# Editing a minibinder against a RidA family protein

The starting design was an 86-residue minibinder directed at a RidA family protein from Actinomycetes. All structures and outcomes here were computed, with each edit judged by comparing predicted interfaces, and none was measured.

Target sequence: MDLVRQLISSGSPLEPQIGFSRAIRKGAHIAVAGTAPIGDDGMTVGQGDVYAQIVRCLDIAEAALTAAGASLGDVVRTRIMLTDVTRWKDAARAHGERFASVRPACTFVEVSRFIDPDWLVEVELDAIVD

Starting binder sequence: RTTREVDAEFSAETGDRVTFTARIPPAELEDATQIIMQVRRKADGLIESHPFLITDEELRRRNTVTAEAQDGDSADDYETSVLVVR

Folding the sequences together gives this model.
Amino acid sequence: MDLVRQLISSGSPLEPQIGFSRAIRKGAHIAVAGTAPIGDDGMTVGQGDVYAQIVRCLDIAEAALTAAGASLGDVVRTRIMLTDVTRWKDAARAHGERFASVRPACTFVEVSRFIDPDWLVEVELDAIVD
Amino acid sequence: RTTREVDAEFSAETGDRVTFTARIPPAELEDATQIIMQVRRKADGLIESHPFLITDEELRRRNTVTAEAQDGDSADDYETSVLVVR
Repeated sequence: MDLVRQLISSGSPLEPQIGFSRAIRKGAHIAVAGTAPIGDDGMTVGQGDVYAQIVRCLDIAEAALTAAGASLGDVVRTRIMLTDVTRWKDAARAHGERFASVRPACTFVEVSRFIDPDWLVEVELDAIVD
Repeated sequence: RTTREVDAEFSAETGDRVTFTARIPPAELEDATQIIMQVRRKADGLIESHPFLITDEELRRRNTVTAEAQDGDSADDYETSVLVVR
């Protein structure tokens, strides 16, 4: 029995060209791609502000989870990538506000840079839906 | 929060890939936060879900959403539906 695959699109024409999705659901498992703090106008939200950028990333991820038939309550893993890990407390505050009752397995890690230098963070999530 | 399938009027345009446009009855957009166009490939059941925020320009101006199926196949190879999230 093959599990049904569901691809969640961000609308970017790069998705089919490079071969990626905003999120993918296969059966009970949902993976949300590395998510940058991009606003509706394509510009970075919360310039210089780690907390605001995480909030935006989580809003985008939540919309993708909703489209996949899930919610933040289904999240089992979060990965918070920062260009400056010494700012982790601002990221943790935003994370805690959304996940206090869920308590997913969480990672904070420093990376050298993201595709856009304005991005201080990216977030990726995994969810499992029973 | 609720998600429900709604009646929508679909059209398709074939180019390098198939593009679907769905027109959503204005009444279905009341209190909506997100519209999801789903394009299901009949051969294997792959679902492509294309979410649009209620603030989307085309949705606001024309009550339509447009999505391109990634494989570029014939429109007859797909089933389409629209879900509204409230």

The binder's fifth strand lay alongside a target strand, with Ile47 and Ser49 making backbone hydrogen bonds to the target's Arg5, Leu7 and Ser9. Binder Pro51 touched Ile8 on that strand and Ala67 on a target helix, against which binder Ile36 and Val85 also rested. Binder Arg17 and Gln70 met the target's Pro16.

Each trial edited the working design, the best binder up to that point.

## Trial 1: Pro14

With proline in place of Thr14, the target was predicted to be engaged better than by the starting design. Neither residue made steady contact from this binder loop, and binder Gln70 lost its packing on target Pro16. Proline may have stiffened the loop, but the contacts did not explain the gain. The edit was kept.

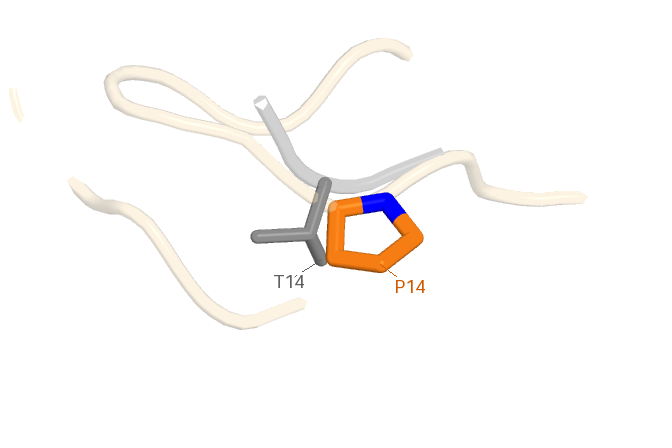
Proline in place of Thr14, with no target residue near enough to draw; close-ups show old side chains in gray, new ones in orange and target residues in blue. These views use one predicted model apiece and draw its polar contacts as dashes; the text follows the consensus of the predictions, so the two can differ.

## Trial 2: Phe51 and Asp55

Relative to the working design, a binder with phenylalanine in place of Pro51 and aspartate in place of Thr55 was predicted to bind better. Proline had reached only the target's Ile8 and Ala67. Phenylalanine also reached Ser9, Ser10, Arg22, Ile60, Ala63 and Ala64, spanning strand and helix. It formed a backbone hydrogen bond with Ser9 too, and unlike proline it has an amide hydrogen to offer a neighboring strand.

Thr55 had only grazed target Asp40. Asp55 sat close to that like charge but formed a salt bridge with target Arg56. Both edits were kept, though this trial could not divide the credit.

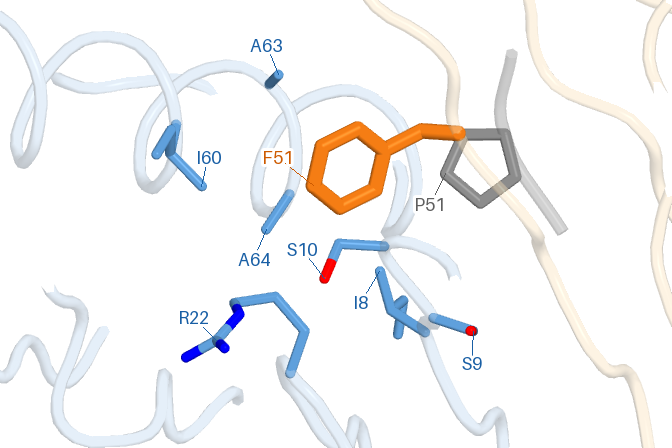
Phenylalanine in place of Pro51, among target Ile8, Ser9, Ser10, Arg22, Ile60, Ala63 and Ala64.

## Trial 3: Asn60

Following the introduction of asparagine in place of Arg60, the binder was predicted to bind about as strongly as before. This helix position lost its salt bridge to target Asp40 and gained nothing, suggesting that the bridge contributed little. Arg60 stayed.

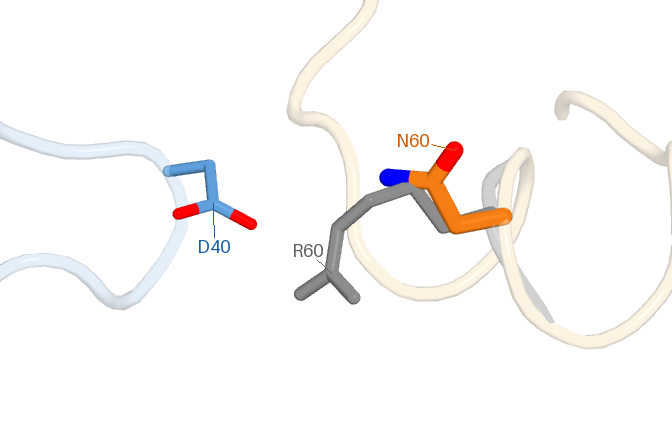
Asparagine in place of Arg60, with target Asp40.

## Trial 4: Pro51 and Asn56

With proline in place of Phe51 and asparagine in place of Asp56, predicted engagement was worse than for the working design. Position 51 again touched only target Ile8 and Ala67 and lost its backbone bond. Asn56 hydrogen-bonded to target Asp40, which the aspartate had barely reached, but this apparently could not compensate. Both edits were dropped.

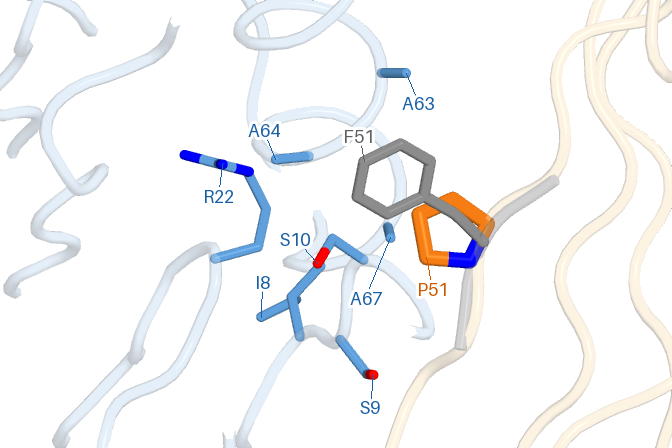
Proline in place of Phe51, with target Ile8, Ser9, Ser10, Arg22, Ala63, Ala64 and Ala67.

## Trial 5: Leu39 and Arg57

Relative to the working design, a binder with leucine in place of Val39 and arginine in place of Glu57 was expected to bind better. Strand position 39 made no steady target contact in either form, and helix position 57 only brushed target Asp40. A positive charge may suit that acidic neighbor, but no new contact explained the gain. Both edits were carried forward.

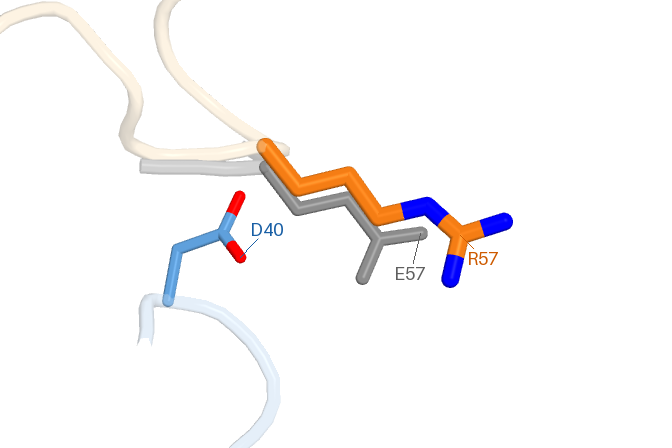
Arginine in place of Glu57, with target Asp40.

## Trial 6: Arg70

After arginine was put in place of Gln70, predicted binding was about as strong as before. The loop glutamine had skimmed the target's Ser9, Glu15 and Pro16, whereas arginine lay against Leu7. Binder Arg17 and Leu53 meanwhile lost contact with target Pro16 and Ala63, respectively. Gln70 was retained.

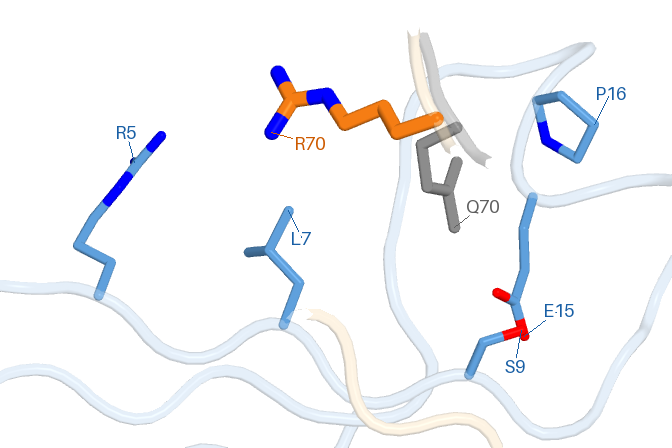
Arginine in place of Gln70, with target Arg5, Leu7, Ser9, Glu15 and Pro16.

## Trial 7: Ser43

With serine in place of Ala43, the modelled binder engaged the target about as well as the working design. Neither loop residue made steady target contact. The salt bridge from binder Arg1 to target Glu62 disappeared without evident cost. The edit was not kept.

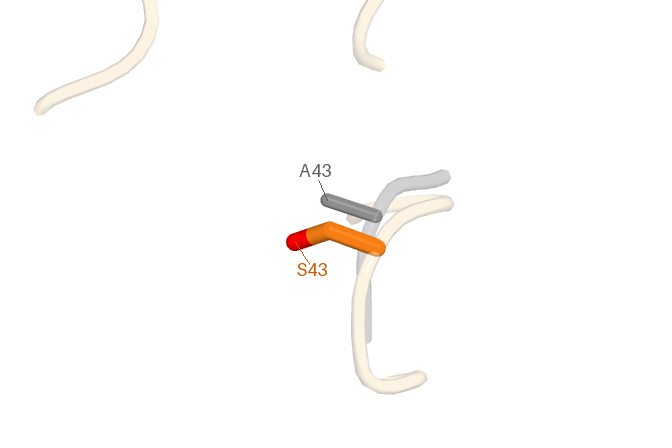
Serine in place of Ala43, with no target residue close enough to draw.

## Trial 8: Gly31 and Arg70

Relative to the working design, glycine in place of Asp31 with arginine in place of Gln70 left predicted binding about the same. Arg70 again settled on target Leu7, while loop position 31 had no steady contact before or after. Glycine thus seemed to add nothing, and neither edit was adopted.

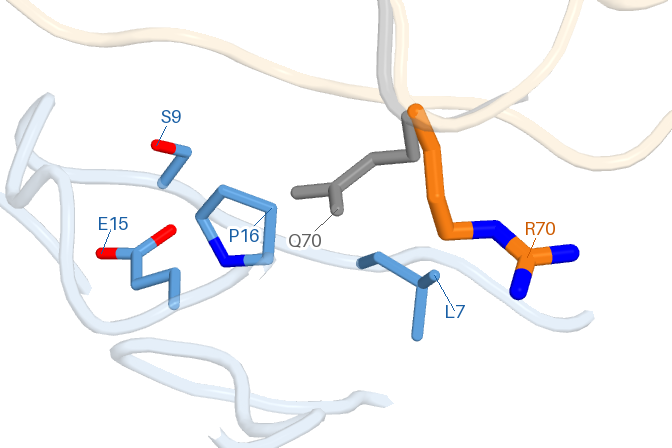
Arginine in place of Gln70, with target Leu7, Ser9, Glu15 and Pro16.

## Trial 9: Pro51

Following a single edit, proline in place of Phe51, the binder was predicted to bind more weakly. Packing shrank to target Ile8 and Ala67, the backbone bond to Ser9 vanished, and binder Gln34 lost its hydrogen bond to the backbone of target Ala63. This isolated the value of Phe51, which probably lay in both its broad ring and its backbone pairing. Phenylalanine stayed.

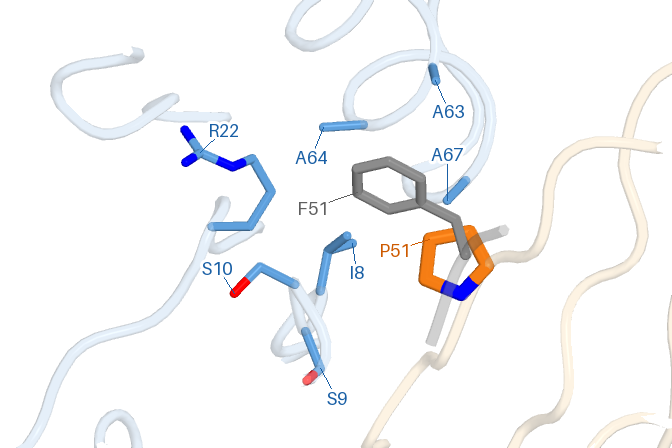
Proline in place of Phe51, with target Ile8, Ser9, Ser10, Arg22, Ala63, Ala64 and Ala67.

## Trial 10: Pro17 and Ser76

With proline in place of Arg17 and serine in place of Asp76, predicted engagement roughly matched that of the working design. Position 17 gave up its packing on target Pro16, which therefore looked dispensable. Loop position 76 made no steady contact either way. The pair was set aside.

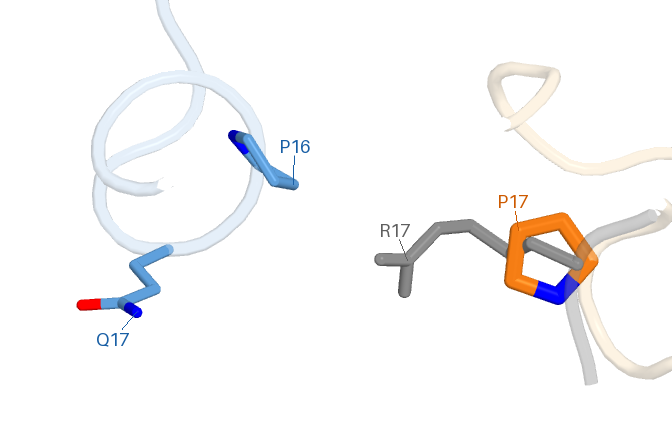
Proline in place of Arg17, with target Pro16 and Gln17.

## Trial 11: Tyr70 and Leu85

Relative to the working design, a binder with tyrosine in place of Gln70 and leucine in place of Val85 was predicted to bind worse. Tyrosine rested on target Leu7, as arginine had harmlessly done, and leucine kept valine's contact with target Thr66. Binder Arg1 lost its hydrogen bond to Thr66, but the contacts did not identify which edit was responsible for the decline. Both were dropped.

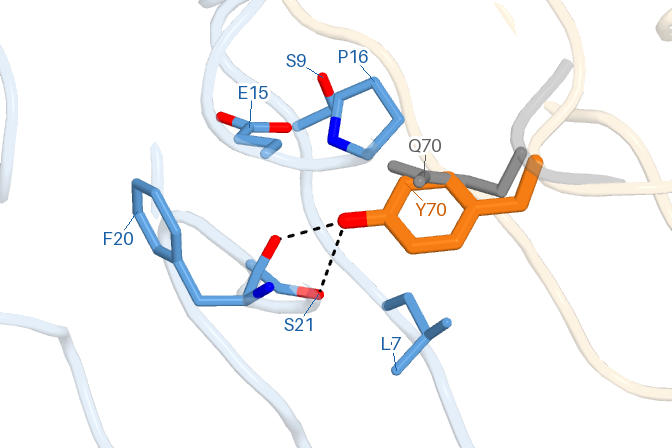
Tyrosine in place of Gln70, with target Leu7, Ser9, Glu15, Pro16, Phe20 and Ser21.

## Trial 12: Arg56 and Arg70

After arginine was put in place of both Asp56 and Gln70, the binder was expected to bind about as strongly as before. Its loop position 56 had no steady contact in either form, and Arg70 again met target Leu7. Binder Asp55 lost its salt bridge to the target's own Arg56, suggesting that the bridge was not essential. Neither edit was kept.

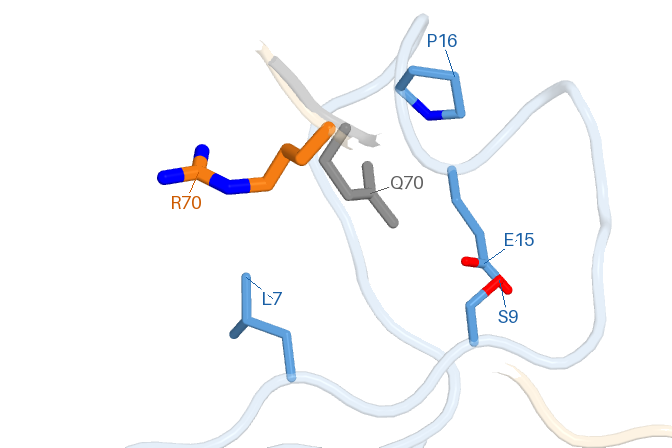
Arginine in place of Gln70, with target Leu7, Ser9, Glu15 and Pro16.

## Trial 13: Met47

With methionine in place of Ile47, the target was predicted to be engaged about as well as by the working design. Methionine still leaned on target Gln6 and kept the backbone bond to Leu7, although the one to Arg5 was absent. This strand position seemed to accept either hydrophobic shape. Ile47 remained.

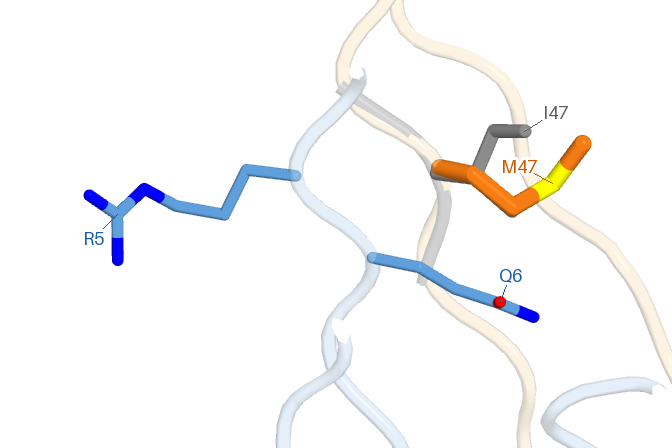
Methionine in place of Ile47, with target Arg5 and Gln6.

## Trial 14: Thr49 and Pro51

Relative to the working design, a binder with threonine in place of Ser49 and proline in place of Phe51 was expected to bind worse. Threonine kept serine's hydrogen bonds, including one to target Gln6, and added packing on Gln6, Ile8 and Ala67. This did not offset proline's familiar loss of packing and backbone pairing. Both were discarded.

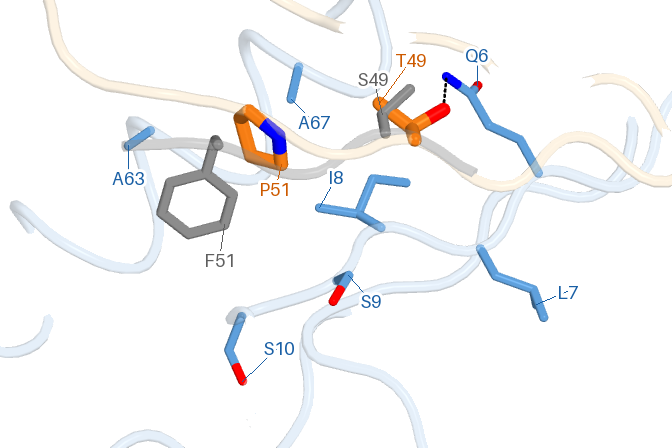
Threonine in place of Ser49 and proline in place of Phe51, with target Gln6 through Ser10, Ala63 and Ala67.

## Trial 15: Pro51 and Ala70

Following the introduction of proline in place of Phe51 and alanine in place of Gln70, predicted binding was far weaker. Proline shed the same contacts as before, and alanine only brushed target Pro16, no longer reaching Ser9 or Glu15. The fall was larger than with proline alone, so glutamine's light contacts may have mattered once the ring was gone. Neither edit survived.

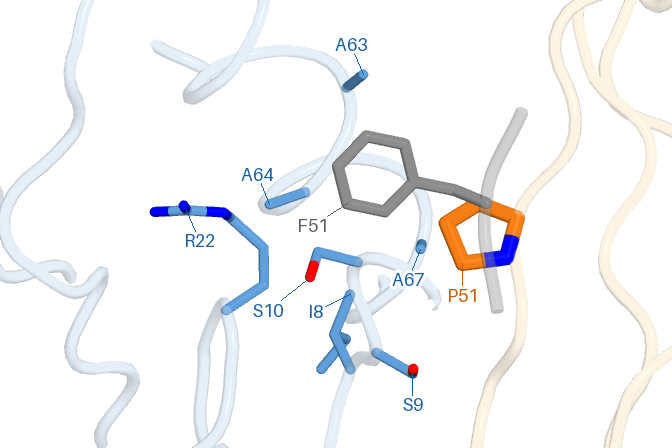
Proline in place of Phe51, with target Ile8, Ser9, Ser10, Arg22, Ala63, Ala64 and Ala67.

## Trial 16: Ala49 and Val53

With alanine in place of Ser49 and valine in place of Leu53, modelled engagement was worse than for the working design. Alanine kept the backbone pairing but, lacking a hydroxyl, lost the bond to target Gln6. The shorter valine barely reached target Ala63. Leu53 had lost that contact harmlessly before, which cast more suspicion on alanine without settling the matter. Both were rejected.

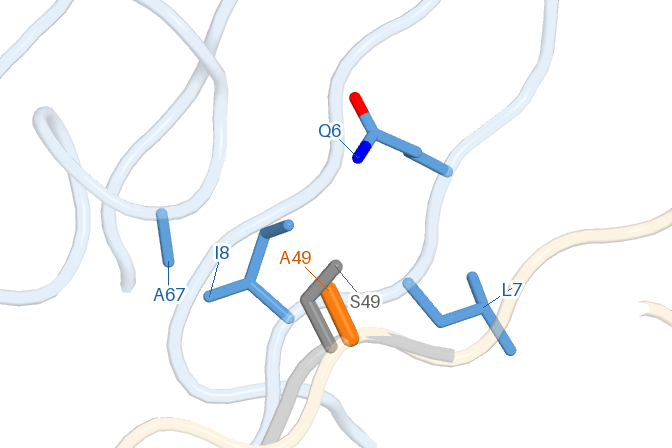
Alanine in place of Ser49, with target Gln6, Leu7, Ile8 and Ala67.

## Trial 17: Met46 and Met47

Relative to the working design, methionine in place of both Leu46 and Ile47 left computed binding about the same. Met46 still lay against the target's Arg5 and Leu7, while Met47 preserved the Gln6 contact and both backbone bonds. Binder His50 gained a hydrogen bond to target Ser9 without evident benefit. The working design was unchanged.

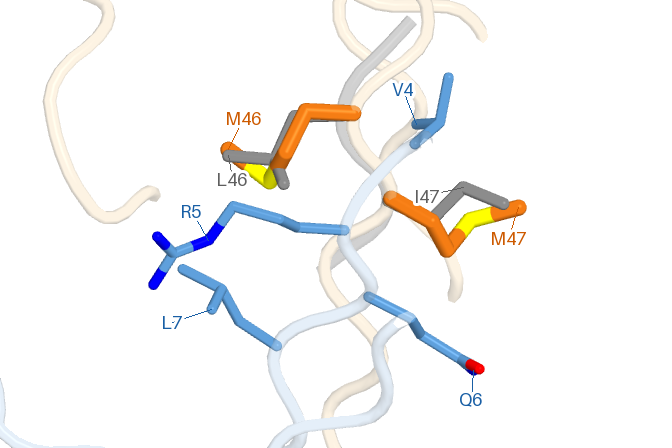
Methionine in place of Leu46 and Ile47, with target Val4, Arg5, Gln6 and Leu7.

## Trial 18: Thr49 and Ser59

After threonine was put in place of Ser49 and serine in place of Leu59, the binder was predicted to bind more weakly. Threonine again kept the hydrogen bonds and added packing on target Ile8 and Ala67. Position 59 made no steady target contact, but losing leucine may have loosened the binder's helix. Asp55 also lost its bridge to target Arg56. The cause remained unresolved, and both edits were dropped.

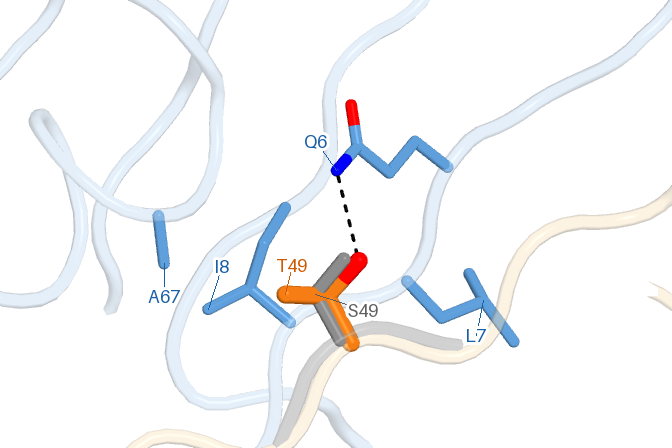
Threonine in place of Ser49, with target Gln6, Leu7, Ile8 and Ala67.

## Trial 19: Trp17 and His34

With tryptophan in place of Arg17 and histidine in place of Gln34, the target was predicted to be engaged far worse than by the working design. Tryptophan lost the contact with target Pro16, as proline had without harm. Histidine still packed against the target's Ala63 and Thr66 but lacked glutamine's hydrogen bond to the Ala63 backbone. Losing that bond was a plausible cause, although an effect of the bulky tryptophan could not be excluded. Neither edit was kept.

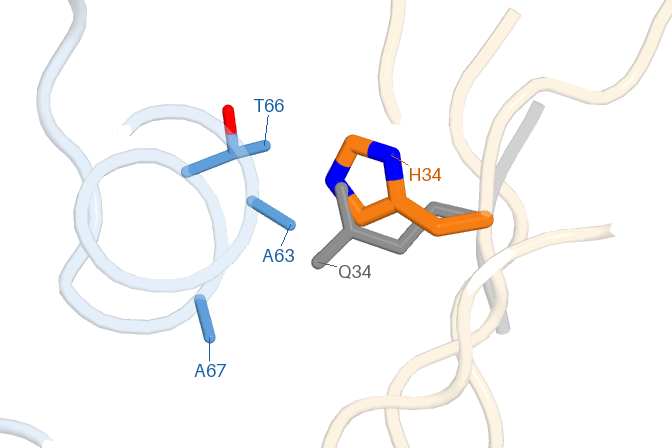
Histidine in place of Gln34, with target Ala63, Thr66 and Ala67.

## The final design

The best design emerged from trial 5 and carried Pro14, Leu39, Phe51, Asp55 and Arg57. It was predicted to bind far better than the starting design, with a confidently modelled interface.

Final binder sequence: RTTREVDAEFSAEPGDRVTFTARIPPAELEDATQIIMQLRRKADGLIESHFFLIDDRELRRRNTVTAEAQDGDSADDYETSVLVVR

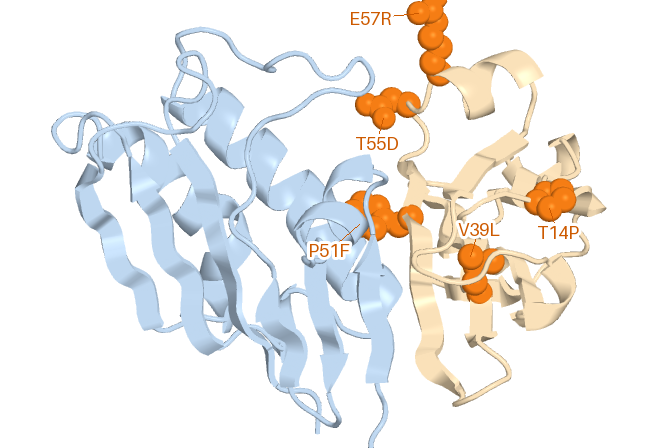
The final complex, with the target in pale blue, the binder in pale orange and side chains that differ from the start as orange spheres.

## What the target wants from a binder

The predictions favored a binder strand paired with the target's Arg5 through Ser9, carrying phenylalanine at position 51 to cover Ile8 and the helix face at Ala63, Ala64 and Ala67. Proline there was unfavorable every time it was restored. Hydrophobic side chains served at binder positions 46 and 47, where methionine was tolerated.

Less certainly, the predictions favored keeping binder Ser49, with its small hydroxyl side chain beside target Gln6, and Gln34, whose amide reached the backbone of target Ala63. Every replacement of these came in a pair that fared worse. Binder position 70 accepted glutamine or arginine, while tyrosine and alanine appeared only in unfavorable pairs and warrant caution. Peripheral salt bridges seemed individually expendable. Pro14 and the combination of Leu39 and Arg57 improved predicted binding without steady target contacts, but the clearest preference was for continuous strand pairing with an aromatic ring packed between the target's strand and helix.